# Changing a nanobody against a DUF2255 domain-containing protein

Target, a DUF2255 domain-containing protein: MTVQELETLVQSKKVHQIRCGDHRFIDITIVATEGRFFVRQYKFRKRSWYDAFLVNPEGAMKIGDLEVEIKGVVPDDIDQVNPKVNKAYRKLLGLIYPAMRLTYDTKKHEASTLELVPTL

Starting nanobody binder, numbered sequentially along the chain: QVQLQESGGGLVQPGGSLRLSCAASGRTISNNPMSWFRQAPGKEREFVAVAGPNGGSTFYADSVQGRFTVSRDDAKNTVYLQMNSLKPEDTAVYYCAIFEVDGGDGIIDYWGQGTQVTVSA

Here is the predicted structure of the unmutated complex.
């Protein structure tokens, strides 16, 4: 399967799943742009999936019945990629995303960008 | 599993007022931000207003600031849009929407079917 095929599958639905290490799968919105895949937090609780990936980057994402191994890492170019990630969320979620940003902590949301690097 | 039903649209003259309602069913939505959008003929849907959850902040598009007021009655599971000083440019189908963040940071949104507002002399 190509990165472009995976990108298309990710973009087809608003909610998919990820798993860090041996933890359970959780529901999450995954966005894709330019062959790269990203997730962000909206809830800033302790012991989140974000914190788990900082300790153990190995995991998986689940797209329907397809399971793809990933590494979850903070992108080295987070400041350069975040505007593109914003656009990807806007495209996937439509107008609800700008409304969400008005009611959530936008700075924490953007700072939580994690890249999902697939093993294809 | 959440259904949204808008009501209160109609024909009104410029300078007039209307109050839109959006009743939610299926579950309680007091913890969800509730938003209004509108779509004029031949135009893209646009943001109008959002009421944050649990008495949180309200926000408005620049084009309606000072004329429209969003409010909610969580006991009735309903959001309102009070529209004053209406202009022909406010003519559109008005939609309510909610979104939720599930326990894993998944985003789920629900939309009503819309109610027509027509402002004409």
């Amino acid at each position: 399967m190509t990165v472009q095929e995976l990108e298309t599958l990710v973009q087809s639905k608003k909610v998919h799943q990820i798993r860090c290490g041996d933890h359970r799968f959780i529901d999450i919105t995954i966005v894709a742009t330019e062959g790269r895949f990203f997730v962000r937090q909206y809830k800033f609780r302790k012991r989140s999936w974000y914190d788990a990936f900082l300790v153990n980057p190995e995991g998986a994402m689940k797209i329907g019945d397809l399971e793809v191994e990933i590494k979850g890492v903070v992108p080295d170019d987070i400041d350069q990629v975040n505007p593109k990630v914003n656009k990807a969320y806007r495209k996937l979620l439509g107008l609800i995303y700008p409304a969400m940003r008005l009611t959530y902590d936008t700075k924490k949301h953007e700072a939580s960008t994690l890249e999902l690097v697939p093993t294809l | 599993q959440v259904q949204l039903q808008e009501s209160g649209g109609g024909l009104v003259q410029p300078g007039g007022s209307l109050r839109l309602s959006c009743a939610a069913s299926g579950r309680t939505i007091s913890n969800n931000p509730m938003s209004w959008f509108r779509q004029a003929p031949g135009k893209e849907r646009e943001f109008v207003a959002v009421a944050g959850p649990n008495g949180g902040s309200t926000f408005y598009a620049d084009s309606v600031q000072g004329r429209f007021t969003v409010s909610r009655d969580d006991a009735k599971n309903t959001v309102y849009l009070q529209m004053n000083s209406l202009k022909p440019e406010d003519t559109a189908v008005y939609y309510c929407a909610i979104f939720e963040v599930d326990g894993g940071d998944g985003i789920i949104d629900y939309w009503g079917q819309g109610t027509q507002v027509t402002v004409s002399a």

All structures and outcomes here are computed predictions rather than measurements, so real binding may differ.

## Step 1: A97F + D105N

In the binder's CDR3 loop, Ala97 grazes target Ile96. Binder Asp105 lies against target Ile28 and Gln41 and hydrogen-bonds to Trp49 and the backbone of Thr29, Tyr42 and Lys43. What happens when the alanine becomes phenylalanine and the aspartate becomes neutral asparagine?

Prediction: The pair scores far below the starting design, which remains the reference, the best design so far and the base for each new step. No reliable binding pose emerges, so added bulk and altered hydrogen bonding cannot be separated as causes.

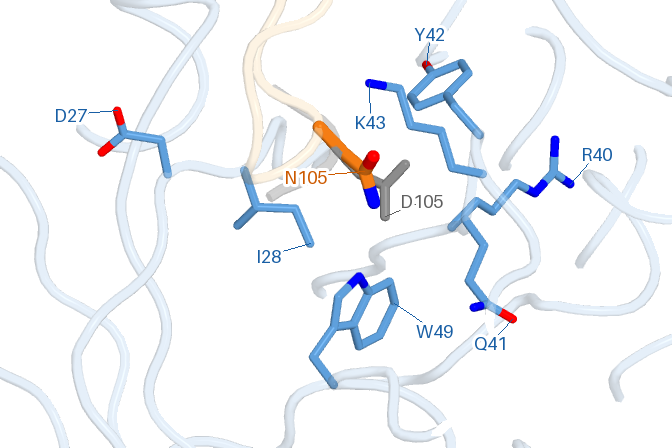
D105N near target Tyr42, Lys43 and Trp49, with the old side chain gray, the new one orange and target residues blue. Each close-up shows one of several predicted models, with close polar atoms joined by dashes; the text goes by what most predictions agree on, which may be fewer bonds.

## Step 2: I107W + I108V

Binder Ile107, in CDR3, nestles among target Tyr42, Leu93 and Met100, its backbone hydrogen-bonded to Thr29. Its neighbor Ile108 just reaches target Val15. How do a larger tryptophan and a smaller valine fare?

Prediction: Predicted affinity falls sharply, and the binder cannot be placed with confidence. Tryptophan may overfill the space around position 107, though the valine could contribute.

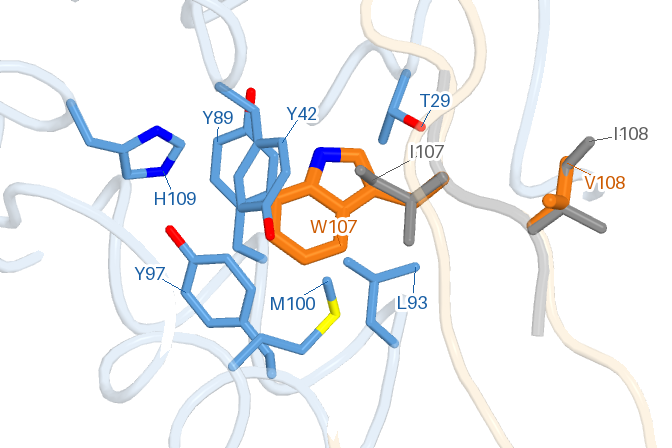
I107W + I108V with target Thr29, Tyr42, Leu93 and Met100.

## Step 3: V101L + D109L

Val101 in CDR3 contacts target Tyr42, Lys43 and Tyr104. Binder Asp109 forms a salt bridge with target Lys14 and touches Ile96. What does leucine at both positions do?

Prediction: The combination is computed to be highly unfavorable and yields no dependable pose. Leucine cannot form the salt bridge, which may be part of the cost.

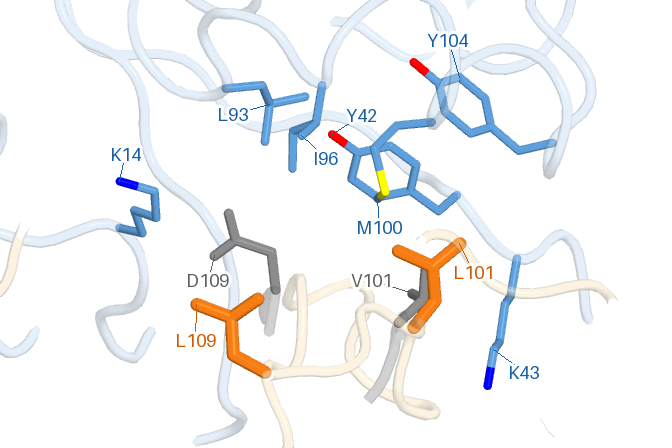
V101L + D109L with target Lys14, Tyr42, Lys43 and Ile96.

## Step 4: I108F

Binder Ile108 makes only glancing contact with target Val15. What follows from putting an aromatic ring at this CDR3 position?

Prediction: The modelled interaction gets stronger, and I108F enters the reference. Phe108 rests against target Val15, suggesting that the longer side chain covers a nonpolar patch that isoleucine hardly reaches.

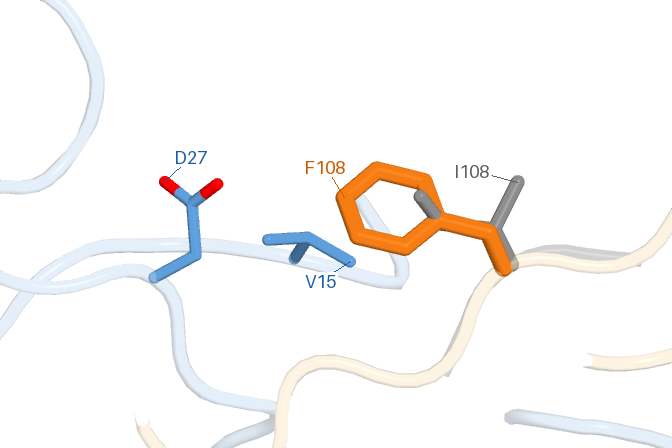
I108F beside target Val15 and Asp27.

## Step 5: F59M

Phe59, in the binder's CDR2, leans on target Leu102 in a helix. How does a flexible methionine compare?

Prediction: It scores below the reference. Met59 still meets target Leu102, but among several nearby shifts, binder Phe47 loses target Ala99 and Leu102. The rigid ring may help seat this face of the binder on the helix.

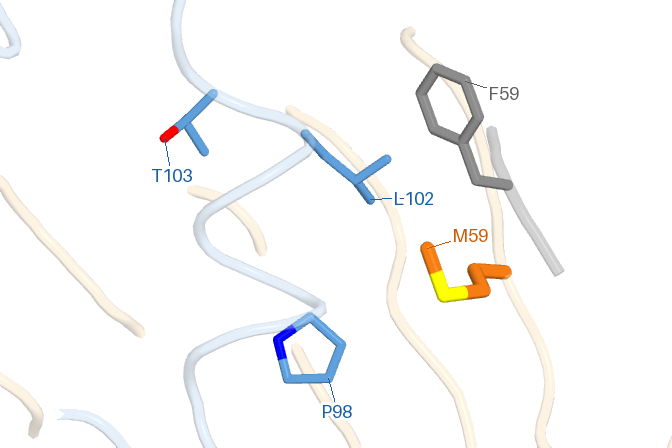
F59M with target Pro98, Leu102 and Thr103.

## Step 6: V50R + F108M

Val50 in CDR2 touches target Leu102 and Thr103, while binder Phe108 covers target Val15. What if they become arginine and methionine?

Prediction: The modelled interaction gets much weaker, leaving no trustworthy pose to inspect. A long, charged arginine plausibly fits poorly against the largely nonpolar helix, but the ring at 108 is lost too.

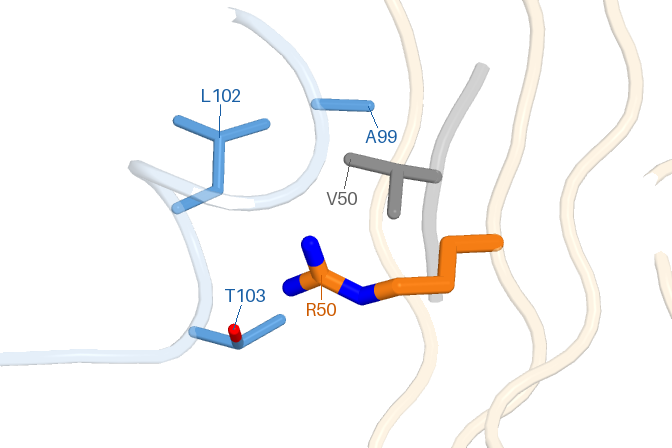
V50R with target Ala99, Leu102 and Thr103.

## Step 7: G104F + I107Y

The backbone of CDR3 Gly104 hydrogen-bonds to target Asp27 and Trp49. Binder Ile107 sits among target Thr29, Tyr42, Leu93 and Met100. How does the loop respond to phenylalanine and tyrosine here?

Prediction: This design scores far below the reference, and its placement is uncertain. Either ring might crowd a stretch of loop that runs close to the target.

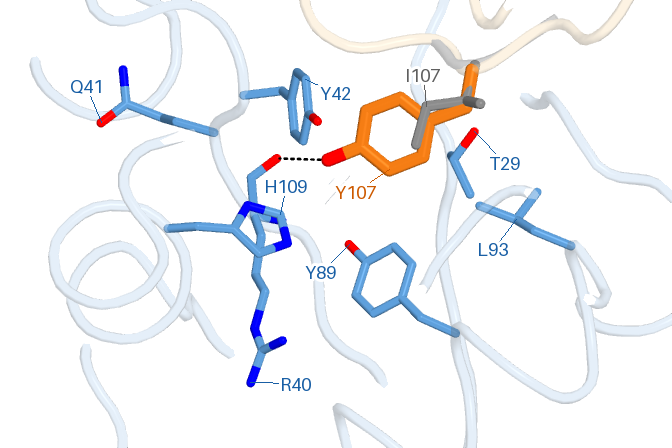
I107Y with target Thr29, Tyr42 and Leu93.

## Step 8: F59Y + D105F

Binder Phe59 contacts target Leu102, and binder Asp105 hydrogen-bonds to target Thr29, Tyr42, Lys43 and Trp49. What comes of adding a hydroxyl to the first and making the second a phenylalanine?

Prediction: There is a steep fall in predicted affinity, with no convincing pose. Phenylalanine cannot reproduce aspartate's side-chain hydrogen bonds, a likely cost, although the tyrosine's share is unknown.

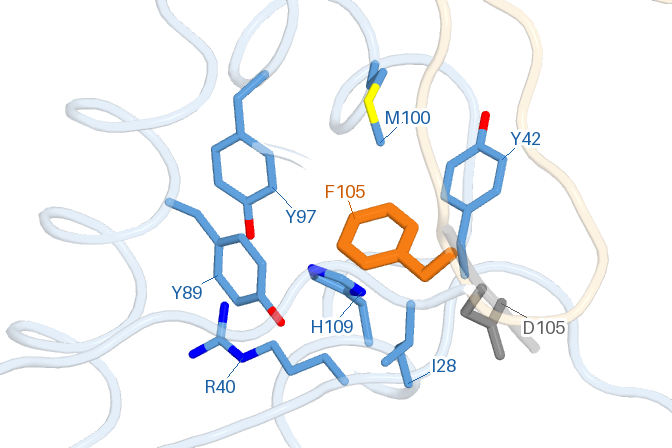
D105F with target Ile28, Arg40 and Tyr42.

## Step 9: F99I + G103D

In CDR3, Phe99 lies against target Ile96, Ala99, Met100 and Tyr104, and the backbone of binder Gly103 hydrogen-bonds to target Arg45. What is the effect of a smaller isoleucine together with an acidic aspartate?

Prediction: Predicted affinity rises, and both changes join the reference. Ile99 keeps these contacts except target Tyr104, which binder Pro33 now reaches, and Asp103 keeps the backbone bond. A closer fit to the helix or attraction to target Arg45 could each account for the gain.

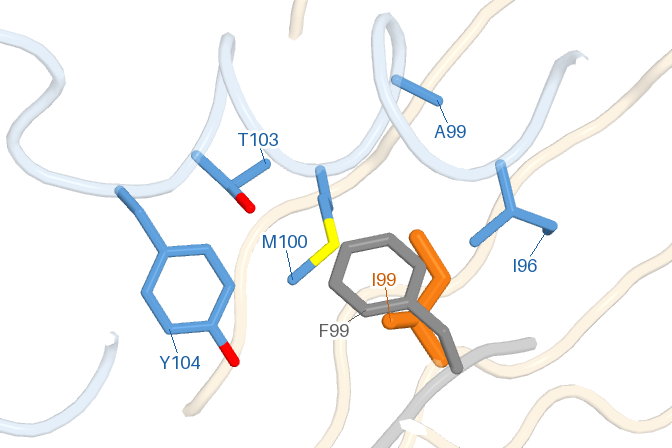
F99I with target Ile96, Ala99, Met100 and Tyr104.

## Step 10: G104N + D105S

Binder Gly104 and Asp105 both hydrogen-bond to target Trp49, and Asp105 also engages the target backbone at Thr29, Tyr42 and Lys43. How do asparagine and serine, both polar, perform?

Prediction: Together they are computed to be unfavorable. Asn104 adds contact with target Ile26, while Ser105 bonds to the backbone of target Arg40 instead of Lys43. Binder Val101 also loses its packing against that lysine, so the loop may sit less snugly.

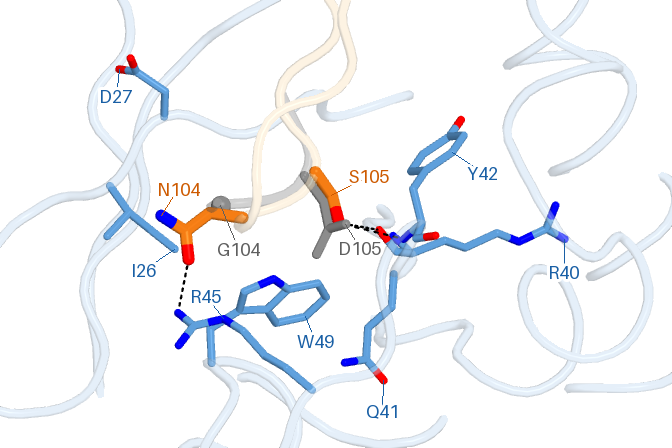
G104N + D105S with target Ile26, Arg40, Tyr42 and Trp49.

## Step 11: F59L + D109N

Binder Phe59 now touches target Leu102 and Thr103, and binder Asp109 pairs with target Lys14. What happens when leucine replaces the ring and asparagine replaces the acid?

Prediction: The modelled interaction gets weaker. Leu59 moves to target Pro98, and Asn109 holds target Lys14 through a hydrogen bond in place of the salt bridge. Both the shifted helix contacts and the missing charge may matter.

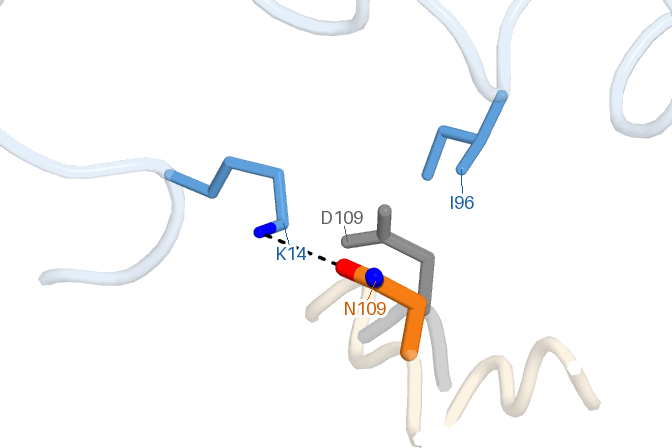
D109N with target Lys14 and Ile96.

## Step 12: D109F

Besides pairing with target Lys14, binder Asp109 touches the nonpolar target Ile96. How does phenylalanine do in this mixed setting?

Prediction: Predicted affinity falls. Phe109 contacts target Leu93 and Ile96, but the salt bridge disappears, and binder framework residues Phe37 and Arg45 lose target Leu95. The new nonpolar contacts apparently do not repay those losses.

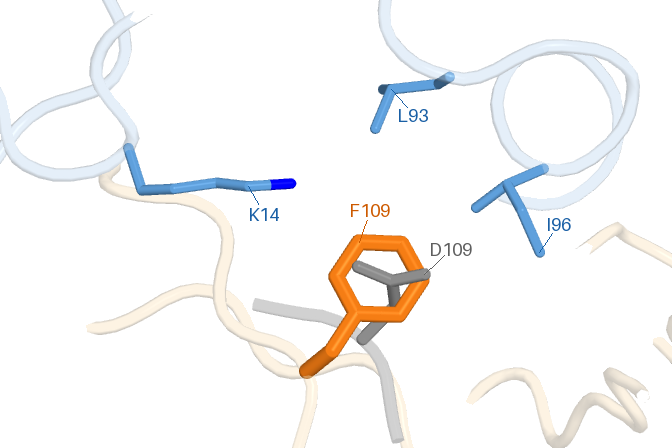
D109F with target Lys14, Leu93 and Ile96.

## Step 13: I99W + D105M

Binder Ile99 rests on target Ile96, Ala99 and Met100, while binder Asp105 bonds to target Trp49 and nearby backbone. What do the larger tryptophan and methionine bring?

Prediction: The pair is computed to be strongly unfavorable, and no pose is reliable. Tryptophan may crowd the helix, and methionine is a poor hydrogen-bond partner.

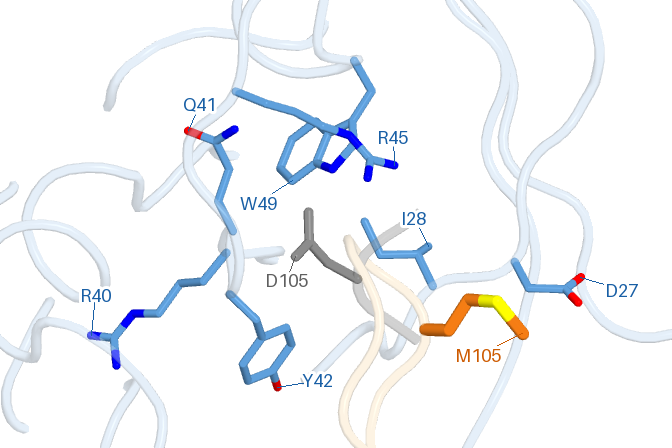
D105M with target Gln41, Tyr42 and Trp49.

## Step 14: F59L + D105Y

Binder Phe59 meets target Leu102 and Thr103, and binder Asp105 makes its hydrogen bonds beside target Gln41. Where do leucine and tyrosine leave the design?

Prediction: It scores far below the reference, and the pose shifts. Leu59 again moves to target Pro98, while Tyr105 loses the aspartate's bonds and only brushes target Asp27. The ring probably cannot fit where aspartate sits.

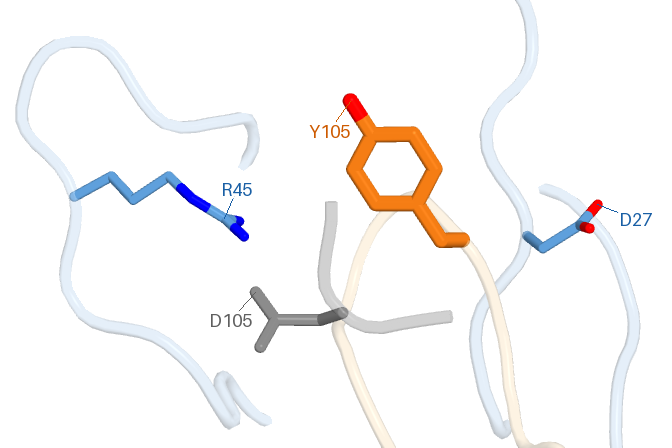
D105Y near target Asp27 and Arg45, with the old binder laid onto the new pose.

## Step 15: G104W + I107F

Binder Gly104 bonds through its backbone to target Trp49, and binder Ile107 contacts target Thr29, Tyr42, Leu93 and Met100. What results from tryptophan and phenylalanine at these sites?

Prediction: The modelled interaction becomes far weaker. Trp104 reaches target Ile26 and Arg45 but gives up the Trp49 bond, and Phe107 loses target Met100. Bulk at either site may disturb the loop's fit.

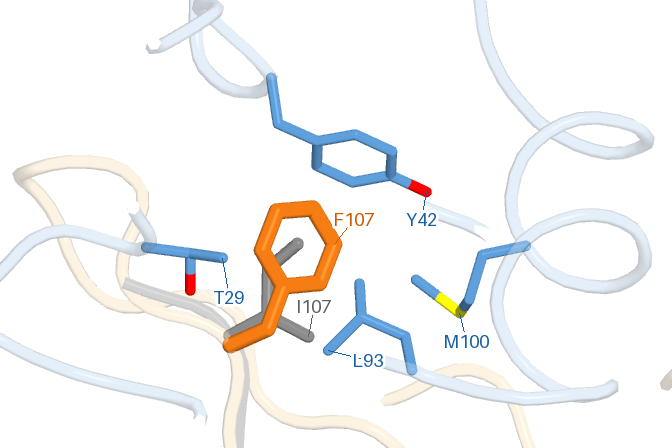
I107F with target Thr29, Tyr42, Leu93 and Met100.

## Step 16: P53R + D102N

Pro53 in CDR2 scarcely reaches target Thr103, and Asp102 in CDR3 lies near target Asp27, which is also negative. How do arginine and asparagine compare?

Prediction: The design scores above the reference and replaces it. Arg53 lies against target Tyr104, and Asn102 lightly touches target Asp27 and Lys43. The gain may come from new packing, relief of charge repulsion, or both.

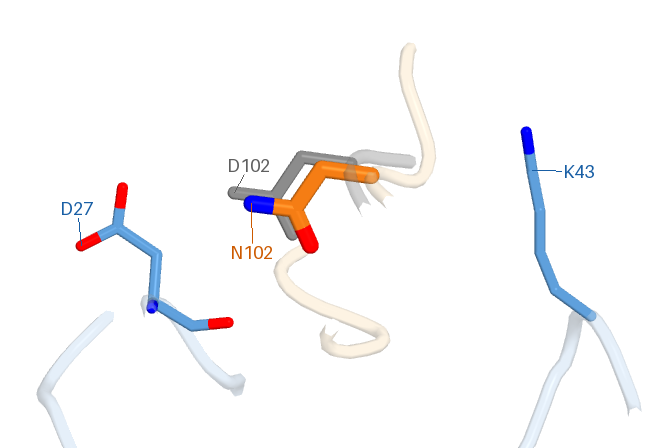
D102N with target Asp27 and Lys43.

## Step 17: D105S

Binder Asp105 still hydrogen-bonds to target Trp49 and the backbone of Thr29, Tyr42 and Lys43. What does serine do as the only change?

Prediction: Predicted affinity falls a long way. Ser105 keeps the bonds to target Thr29 and Trp49 but loses those to Tyr42 and Lys43. New polar contacts from binder Asn102 and Asp103 do not compensate, suggesting that this site needs aspartate's reach and charge.

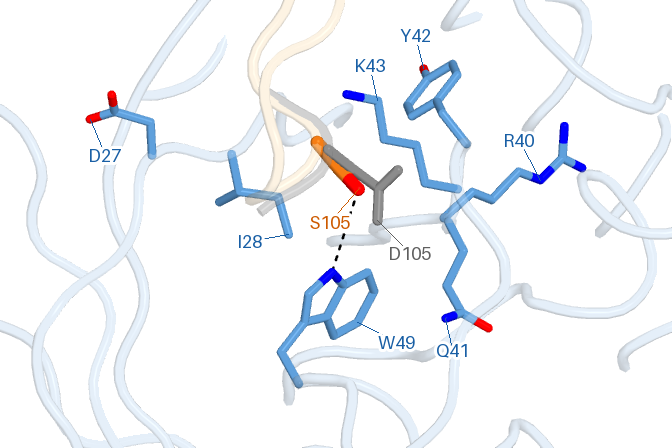
D105S with target Tyr42, Lys43 and Trp49.

## Step 18: I107Y

Binder Ile107 sits between target Tyr42, Leu93 and Met100, with a backbone bond to Thr29. What does tyrosine do on its own?

Prediction: The change is computed to be very unfavorable. Tyr107 gains target Ile96 but loses Tyr42 and the Thr29 hydrogen bond, while binder Pro33 and Arg53 lose target Tyr104. The ring seems too large to fit without unsettling other contacts.

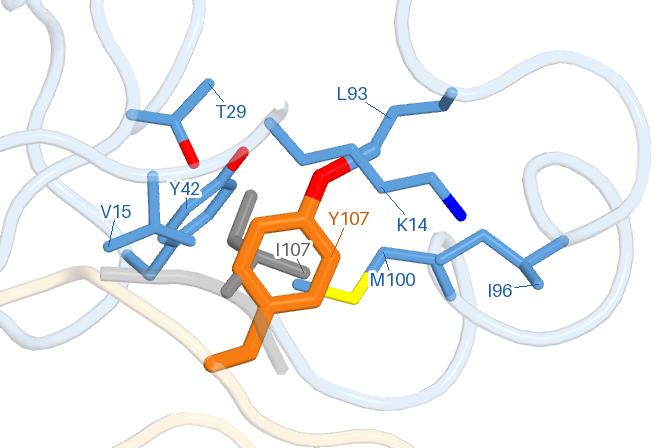
I107Y with target Thr29, Tyr42, Leu93, Ile96 and Met100.

## The resulting design

The best design carries P53R + F99I + D102N + G103D + I108F. It scores far above the start, and its interface is predicted with confidence.

Its sequence: QVQLQESGGGLVQPGGSLRLSCAASGRTISNNPMSWFRQAPGKEREFVAVAGRNGGSTFYADSVQGRFTVSRDDAKNTVYLQMNSLKPEDTAVYYCAIIEVNDGDGIFDYWGQGTQVTVSA

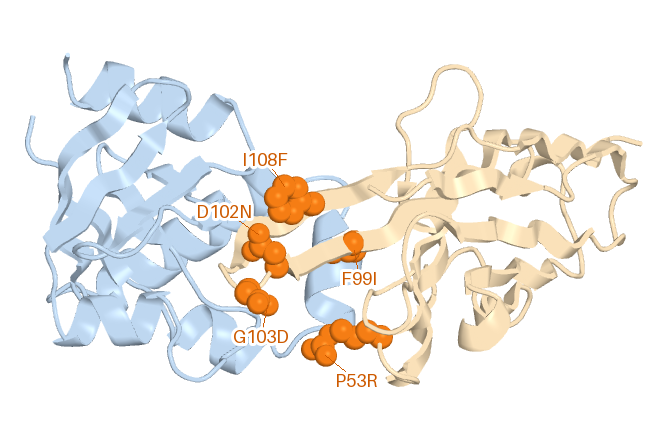
The whole final complex, with the target pale blue, the binder pale orange and side chains that differ from the start as orange spheres.

## What this target wants from a binder

The predictions favor a closely fitted CDR3. Binder Asp105 supplies hydrogen bonds to the target's Tyr42 and Lys43 backbone and to Trp49. Binder Ile107 offers a compact, nonpolar side chain to target Tyr42, Leu93 and Met100, and binder Asp109 offers a negative charge to target Lys14. At position 108, phenylalanine against target Val15 is the one gain traced to a single change.

Along the target's helical face, from Leu95 to Thr103, the predictions favor nonpolar cover from binder Phe37, Phe47, Val50, Phe59 and Ile99, with a ring preferred over methionine at 59. They also favor neutral Asn102 near target Asp27 and acidic Asp103, which forms a salt bridge with target Arg45 in the final model. These arrive with Arg53 and Ile99 respectively, so the credit belongs to the pairs.

The predictions argue against replacing Asp105, removing the charge at 109 or placing an aromatic ring at 107. Bulky residues at 104 and arginine at 50 also look risky, though they appear only in paired changes. Extra bulk seems to pay where a side chain falls short of the target, and to cost where the loop already fits.